# Changing a minibinder against a Bacillus mycoides GntR regulator

The target is a GntR family transcriptional regulator from Bacillus mycoides, or possibly one domain of it.

Target sequence: MRIDFKFNIPIYIQITEFIKNQITSGYLKPGDKLASVRELEDQLQVSSNTIQHAFRELEKEDIIIISRGRGRYVTNNLDKISRLCKTRERELVSSFINGMEDLGFVKEEIFSTTLSFVKGNL

The site lies mainly along the target's C-terminal helices, where hydrophobic side chains mix with charged ones, and includes a patch near the N-terminus. The binder has 67 residues and three helices.

Starting binder: MLSPRRREYLQEGFSRLLERLFASLSPDGAAEVFYLLARELFGADNDEDIEEFYELAEEAYEEYERQ

Co-folded model of the target and the binder:
């Protein structure tokens, strides 16, 4: 398992995004135990301090819960998970549409080409 | 009608959207992205076109996932 870390974004932020993606994709379910700091060190080739920093940020957002002596778990608060998913959904839509409009495409062009691409892959 | 170069740019952009969908959202979340995309592109007053786009996109997503 690997992340292609970008140089212009702090690594701990990219780790928080990686974990959030596991949650929003359904790979990590509510109440699931996260990989330990040691396991993530080995998987991602990142220092323990960086991983702990990422975990602290996720804890501040109430996305993960620490259970002393047992590790870290995905929250059981389904409303928080739902909001995380909706934020991701809106980010993807905005990023795509804004990116295409910045290149000079109008919405009709975006729609017709997207639909043609979808049909072509069926 | 788009030029071949501009069409290629837009197709690449949509392919990247699909990659991010598969990496970051469940099938239910991907369906929501397609619904939101249709609403943004057609506007709220075009319910029939929104539903048609949503159904086609969902079929394509399911087919793409099976590959």
């Amino acid at each position: 398992m690997r992340i292609d870390f970008k140089f212009n974004i702090p690594i701990y932020i990219q780790i928080t995004e990686f974990i959030k993606n596991q949650i929003t994709s359904g790979y990590l379910k509510p109440g699931d135990k996260l990989a330990s700091v040691r396991e993530l060190e080995d998987q991602l080739q990142v220092s323990s301090n960086t991983i702990q920093h990422a975990f602290r940020e996720l804890e501040k957002e109430d996305i993960i819960i620490i259970s002393r002596g047992r590790g870290r778990y995905v929250t059981n608060n389904l409303d928080k998970i739902s909001r995380l998913c909706k934020t991701r959904e809106r980010e993807l839509v905005s990023s795509f549409i804004n990116g295409m409009e910045d290149l000079g495409f109008v919405k009709e062009e975006i729609f017709s080409t997207t639909l043609s691409f979808v049909k072509g892959n069926l | 009608m788009l030029s071949p170069r501009r069409r290629e740019y837009l197709q690449e952009g949509f392919s990247r959207l699909l990659e991010r969908l598969f990496a970051s959202l469940s099938p239910d979340g991907a369906a929501e992205v397609f619904y939101l995309l249709a609403r943004e592109l057609f506007g709220a007053d075009n319910d029939e076109d929104i539903e048609e786009f949503y159904e086609l996109a969902e079929e394509a997503y399911e087919e793409y996932e099976r590959q």

All structures and shifts in binding here are computed, not measured. Each design is compared with the parent, the best design so far.

## R to M at position 6, R to L at position 20

With M6 and L20 in helix 1, the design is a far poorer predicted binder, and its placement is uncertain. In the parent, R6 touches the target's F105 and forms a salt bridge with E109, while R20 touches L92 and hydrogen-bonds to S95. Neither hydrophobic replacement can make those polar bonds, though either could be responsible.

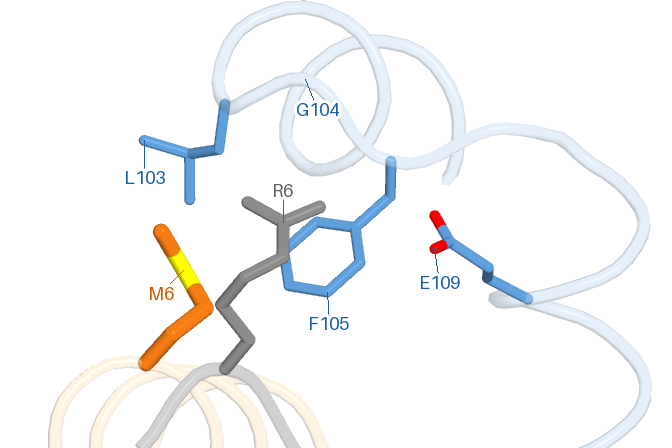
R to M at position 6, overlaid on the parent's pose near L103, F105 and E109, with the old side chain gray, the new orange and the target's residues blue. Dashes in these pictures mark polar contacts in a single prediction; the text follows the consensus of the predictions, so the two can differ.

## L to I at position 10, A to E at position 23

I10 and E23 give a better predicted binder, which becomes the parent. Like leucine, I10 nestles against the target's M100, F105, I110 and T113, while position 23 still only grazes N21 and S25. Elsewhere, binder E52 gains a salt bridge to target K119, and binder R7 loses a hydrogen bond to S116. Neither change can be credited alone.

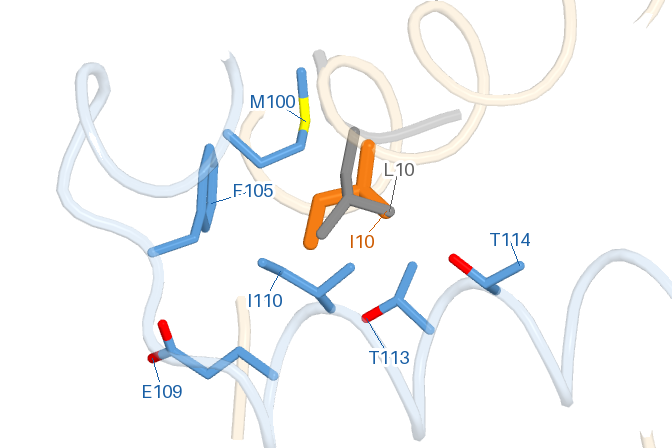
L to I at position 10, among the target's M100, F105, I110 and T113.

## S to A at position 24

A24, at the end of helix 1, makes a poorer predicted binder. S24 rests against the target's N21 and R88, and its backbone hydrogen-bonds to T24 and S25. Alanine touches L92 instead, and neighboring binder S26 loses its backbone bond to T24. Serine may help seat this turn, although the lost bonds don't use its hydroxyl.

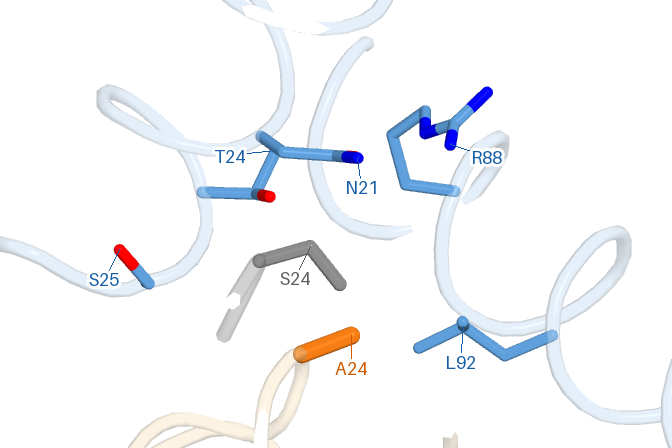
S to A at position 24, near the target's N21, T24, S25, R88 and L92.

## E to Q at position 40

Q40, in helix 2, leaves predicted binding about the same, so the parent stays. E40 lies against the target's I97 and forms a salt bridge with K107. Glutamine, equally long but neutral, gives up the bridge and touches V93 and I97, suggesting that the charge is dispensable.

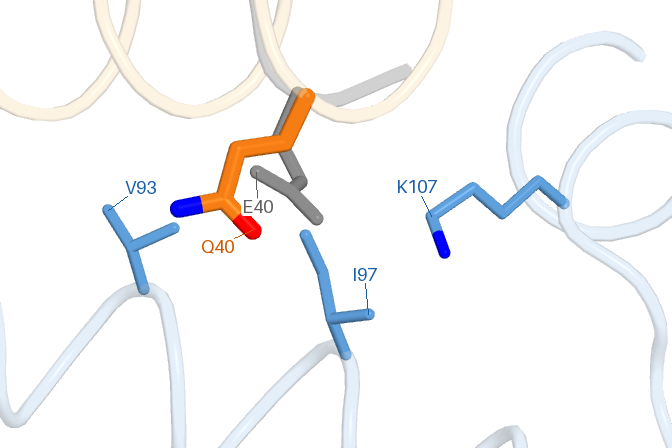
E to Q at position 40, beside the target's V93, I97 and K107.

## E to K at position 40, A to L at position 57

Combining K40 and L57 yields a much poorer predicted binder with no reliable pose. Lysine could repel the target's K107, which E40 attracted. Leucine adds bulk in helix 3, where A57 only brushed target V118. The two effects can't be separated.

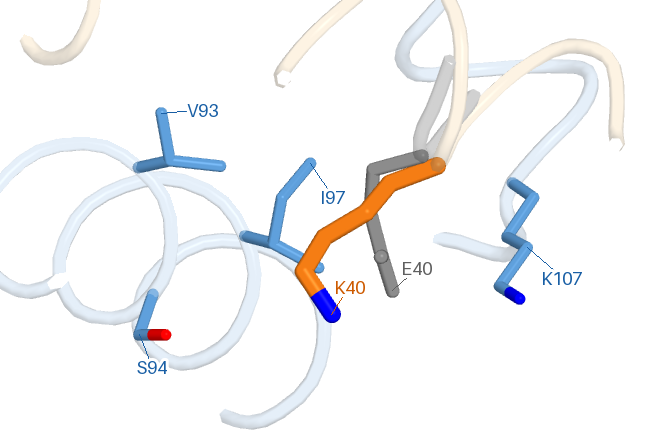
E to K at position 40, near the target's V93, I97 and K107.

## L to F at position 17, E to S at position 23

The design carrying F17 and S23 is a poorer predicted binder. F17 meets the target's L92 and F96 as leucine did, and position 23 stays peripheral. However, binder L2, I10 and V33 lose touch with target F105, I110 and V93, respectively. Perhaps the larger ring nudges the helices out of place.

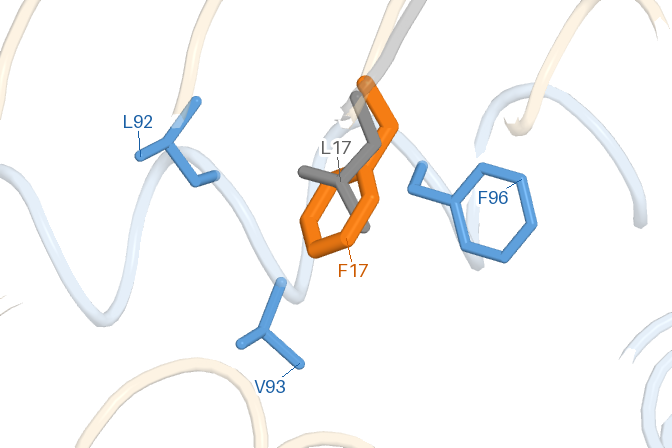
L to F at position 17, beside the target's L92, V93 and F96.

## E to N at position 40

N40 alone produces a far poorer predicted binder that finds no convincing placement. Losing the salt bridge to target K107 is an insufficient explanation, since glutamine lost it too. Asparagine is one carbon shorter and less suited to helices, so it may cover the target's I97 poorly or unsettle helix 2.

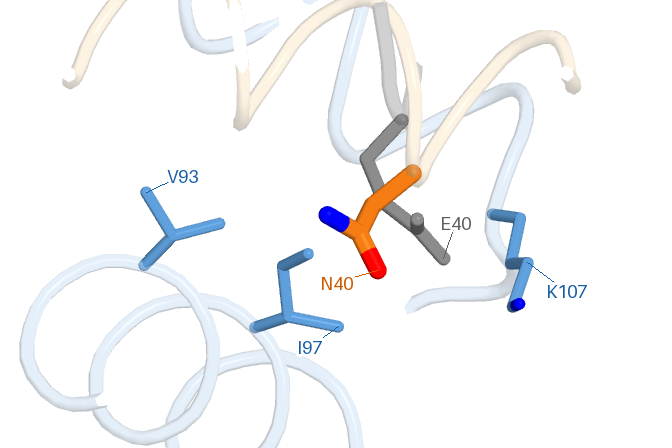
E to N at position 40, near the target's V93, I97 and K107.

## Q to N at position 11, S to G at position 24

N11 with G24 is a much poorer predicted binder, and its pose is unresolved. Shortening Q11 may withdraw it from the target's F117, while glycine removes the side chain beside N21 and R88. Both replacements could also loosen helix 1.

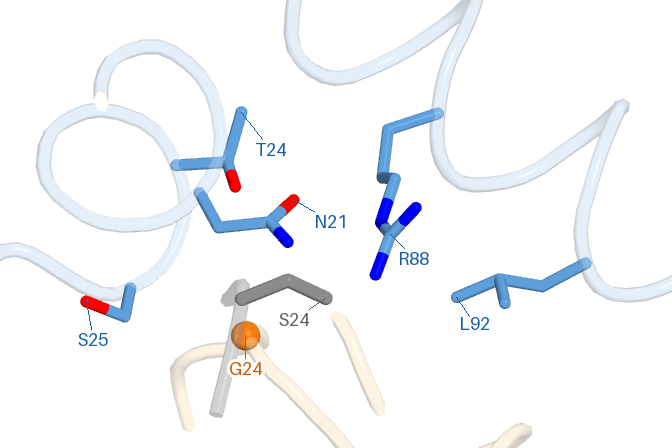
S to G at position 24, near the target's N21, T24, S25 and R88.

## R to F at position 6, F to Y at position 14

F6 and Y14 make a far poorer predicted binder, without a dependable pose. F6 cannot form arginine's salt bridge to target E109. Y14 brings a hydroxyl into the largely hydrophobic surroundings of the target's F96, T114, F117 and V118. Either could do the damage.

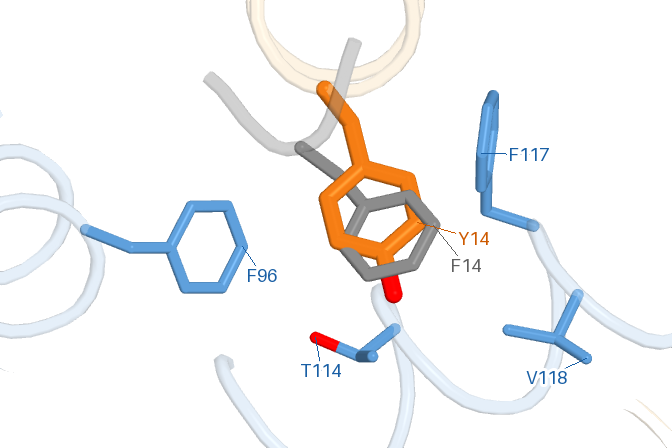
F to Y at position 14, among the target's F96, T114, F117 and V118.

## F to M at position 53

With M53 in helix 3, the design is a comparable predicted binder and isn't kept. The position trades contact with the target's T114 for F111. Binder L36 gains contact with V93, while E40 loses its bridge to K107. A flexible hydrophobic side chain apparently serves as well as the ring.

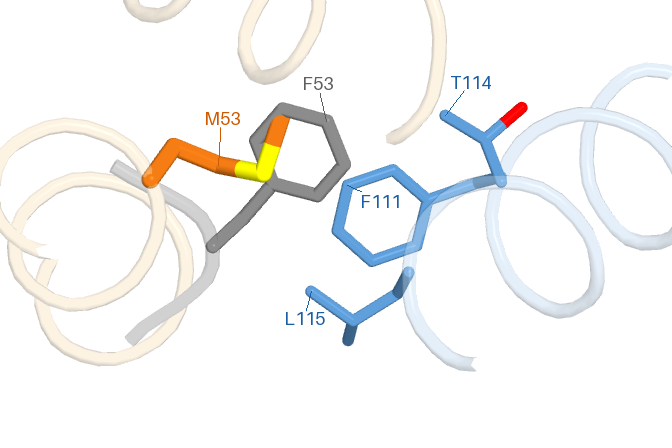
F to M at position 53, near the target's F111, T114 and L115.

## Q to E at position 11

E11 makes this a better predicted binder, and it is carried forward. Glutamate preserves glutamine's length and its contact with the target's F117. No new salt bridge appears, so the contacts don't explain the gain.

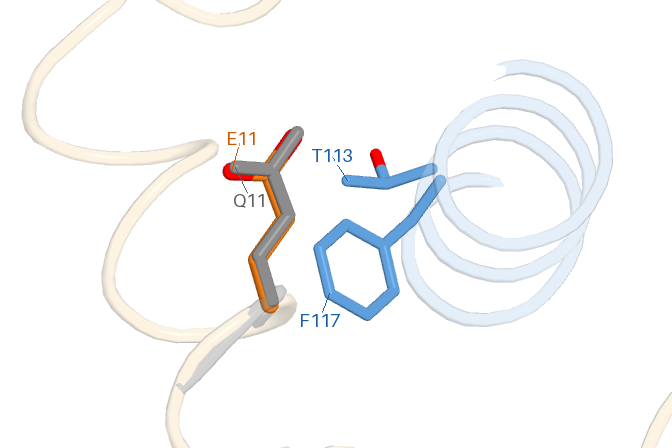
Q to E at position 11, beside the target's T113 and F117.

## S to I at position 26

Placing I26 in the loop after helix 1 gives a poorer predicted binder. S26 skims the target's T24 and S25, whereas isoleucine makes no lasting contact and the binder shifts. Binder R6 and Y9 gain hydrogen bonds to the target's backbone, but L2, R7 and Y9 pull away from E109, T113 and F105, respectively. A bulky, branched residue may not suit this turn.

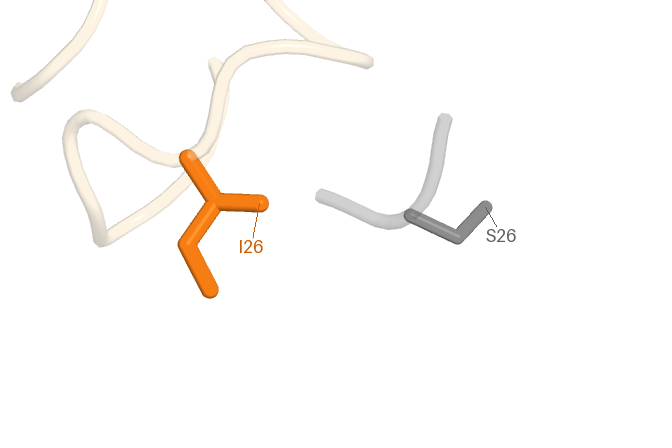
S to I at position 26, with the parent overlaid on the new pose and no target residue near enough to draw.

## E to R at position 59, A to L at position 60

A better predicted binder, and the next parent, comes from R59 and L60 in helix 3. Position 59 keeps its contact with the target's L122. Where A60 reached only V118, leucine also reaches F117, N121 and L122. Fuller coverage of this mostly hydrophobic patch is a plausible cause, though arginine may contribute.

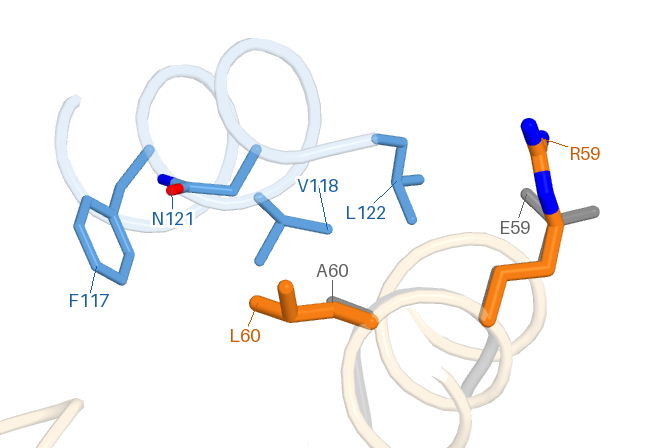
A to L at position 60 and E to R at position 59, near the target's F117, V118, N121 and L122.

## F to Y at position 14

On its own, Y14 makes a far poorer predicted binder. It still touches the target's F96, T114 and F117 and even hydrogen-bonds to T114, but loses V118. The new bond probably cannot repay the cost of fitting a polar group into this hydrophobic space.

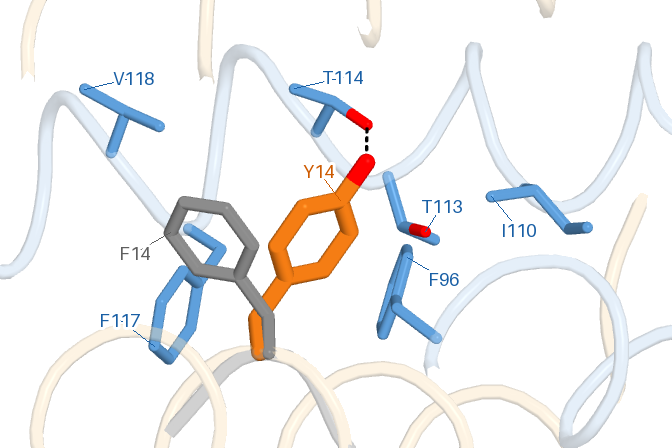
F to Y at position 14, surrounded by the target's F96, I110, T114, F117 and V118.

## Y to A at position 9, F to V at position 42

The design with A9 and V42 is a better predicted binder and takes over as parent. A9 still touches the target's F105, and V42 still touches F111. Binder R6 also regains its salt bridge to E109. Smaller side chains may let the binder settle more comfortably, though their separate contributions are unknown.

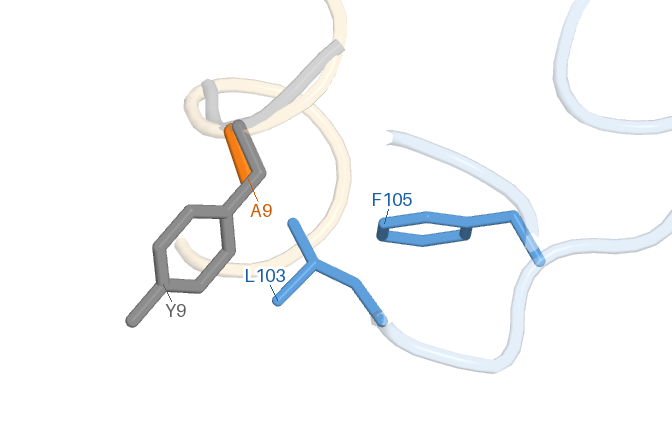
Y to A at position 9, beside the target's L103 and F105.

## S to A at position 24, E to R at position 32

A24 and R32 leave predicted binding roughly level and aren't adopted. In helix 2, R32 turns a like-charge encounter with the target's E89 into a salt bridge. This time A24 keeps the backbone bonds to T24 and S25, although binder S26 loses its own and contact with N21 goes. A gain and a loss may be canceling.

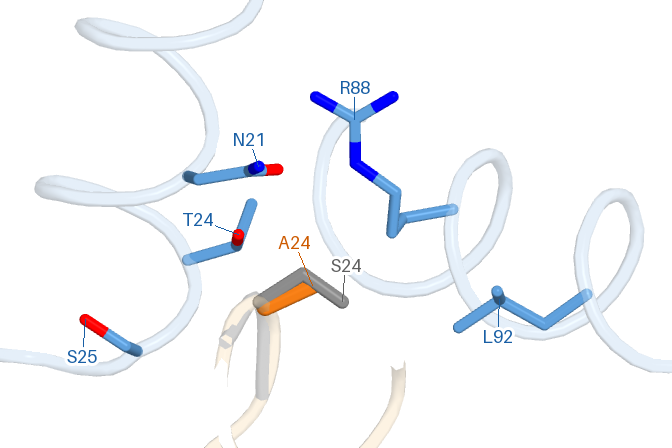
S to A at position 24, beside the target's N21, T24, S25 and R88.

## S to A at position 24, E to K at position 63

Pairing A24 with K63 gives an equally good predicted binder, so the parent stands. Alanine holds the backbone bonds but loses contact with the target's N21 and R88. Near the end of helix 3, K63 hydrogen-bonds to the backbone of target N121, which E63 merely grazed. That may compensate, or this parent may simply tolerate alanine.

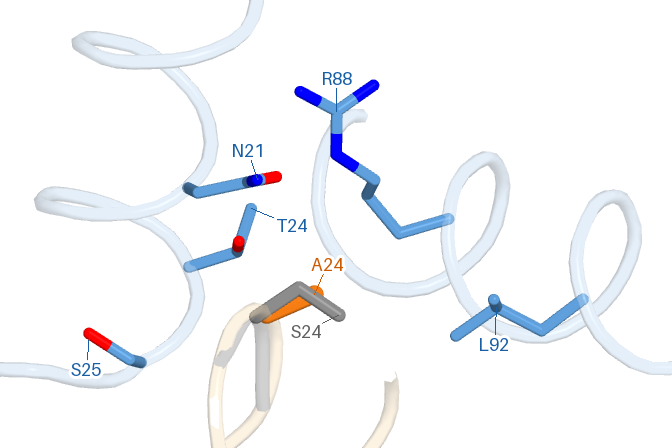
S to A at position 24, with the target's N21, T24, S25 and R88.

## E to V at position 40, E to P at position 52

V40 and P52 result in a poorer predicted binder. V40 still touches the target's I97, and P52 lies against L115 and K119, but the salt bridges to K107 and K119 disappear. Packing elsewhere is reshuffled, and binder S26 loses its backbone bond to T24. Both replacements are also weaker helix formers than glutamate, which may add to the cost.

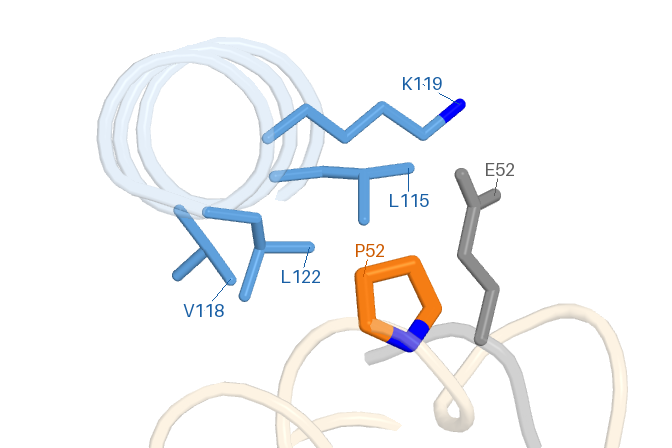
E to P at position 52, with the parent overlaid on the new pose near the target's L115, V118, K119 and L122.

## R to K at position 6, E to H at position 63

K6 and H63 make little difference to predicted binding and aren't kept. Lysine retains the positive charge and the contact with target F105, but loses the bridge to E109. H63 drifts from N121 and L122, which glutamate hardly touched. That particular bridge appears optional.

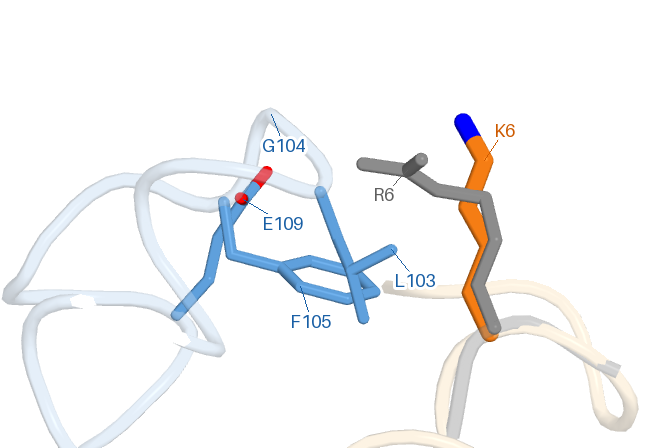
R to K at position 6, near the target's L103, F105 and E109.

## What the predictions favor

The best design carries A9, I10, E11, E23, V42, R59 and L60. It is a far better predicted binder than the starting design, with a confidently modeled interface.

Final binder: MLSPRRREAIEEGFSRLLERLFESLSPDGAAEVFYLLARELVGADNDEDIEEFYELAERLYEEYERQ

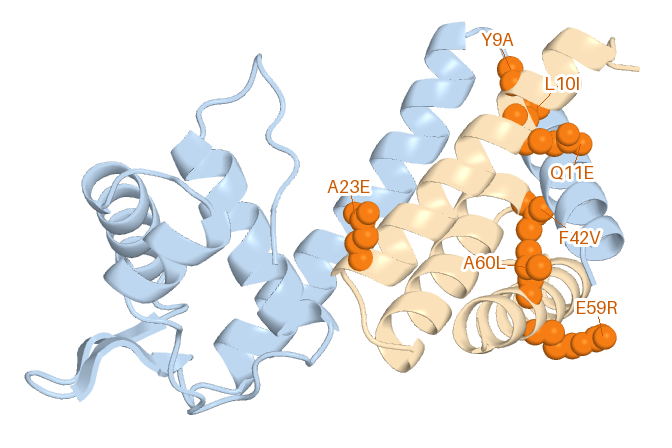
The final complex, with the target pale blue, the binder pale orange and the changed side chains as orange spheres.

The predictions favor a continuous hydrophobic face. Binder I10, F14 and L17 cover the target from F105 and F117 across to F96 and L92. Binder V33, L37 and L41 follow V93, I97 and F111, while F or M at position 53 and L at position 60 extend the coverage toward the target's C-terminus. Smaller residues suffice at positions 9 and 42.

Around that face, the modeled binder does well with E at position 11, a positive residue at position 6, and E or Q at position 40. The best design also keeps R20 beside target S95, E52 paired with K119, and serines at positions 24 and 26, where backbone bonds hold the target's T24 and S25.

The clearest things to avoid are Y at position 14, N at position 40 and I at position 26. Alanine at position 24 brings no predicted gain, while hydrophobic residues at positions 6 and 20, F17, G24, K40 and P52 are suspect only from paired changes. A new hydrogen bond or salt bridge does not guarantee a better predicted binder, especially if it costs hydrophobic fit.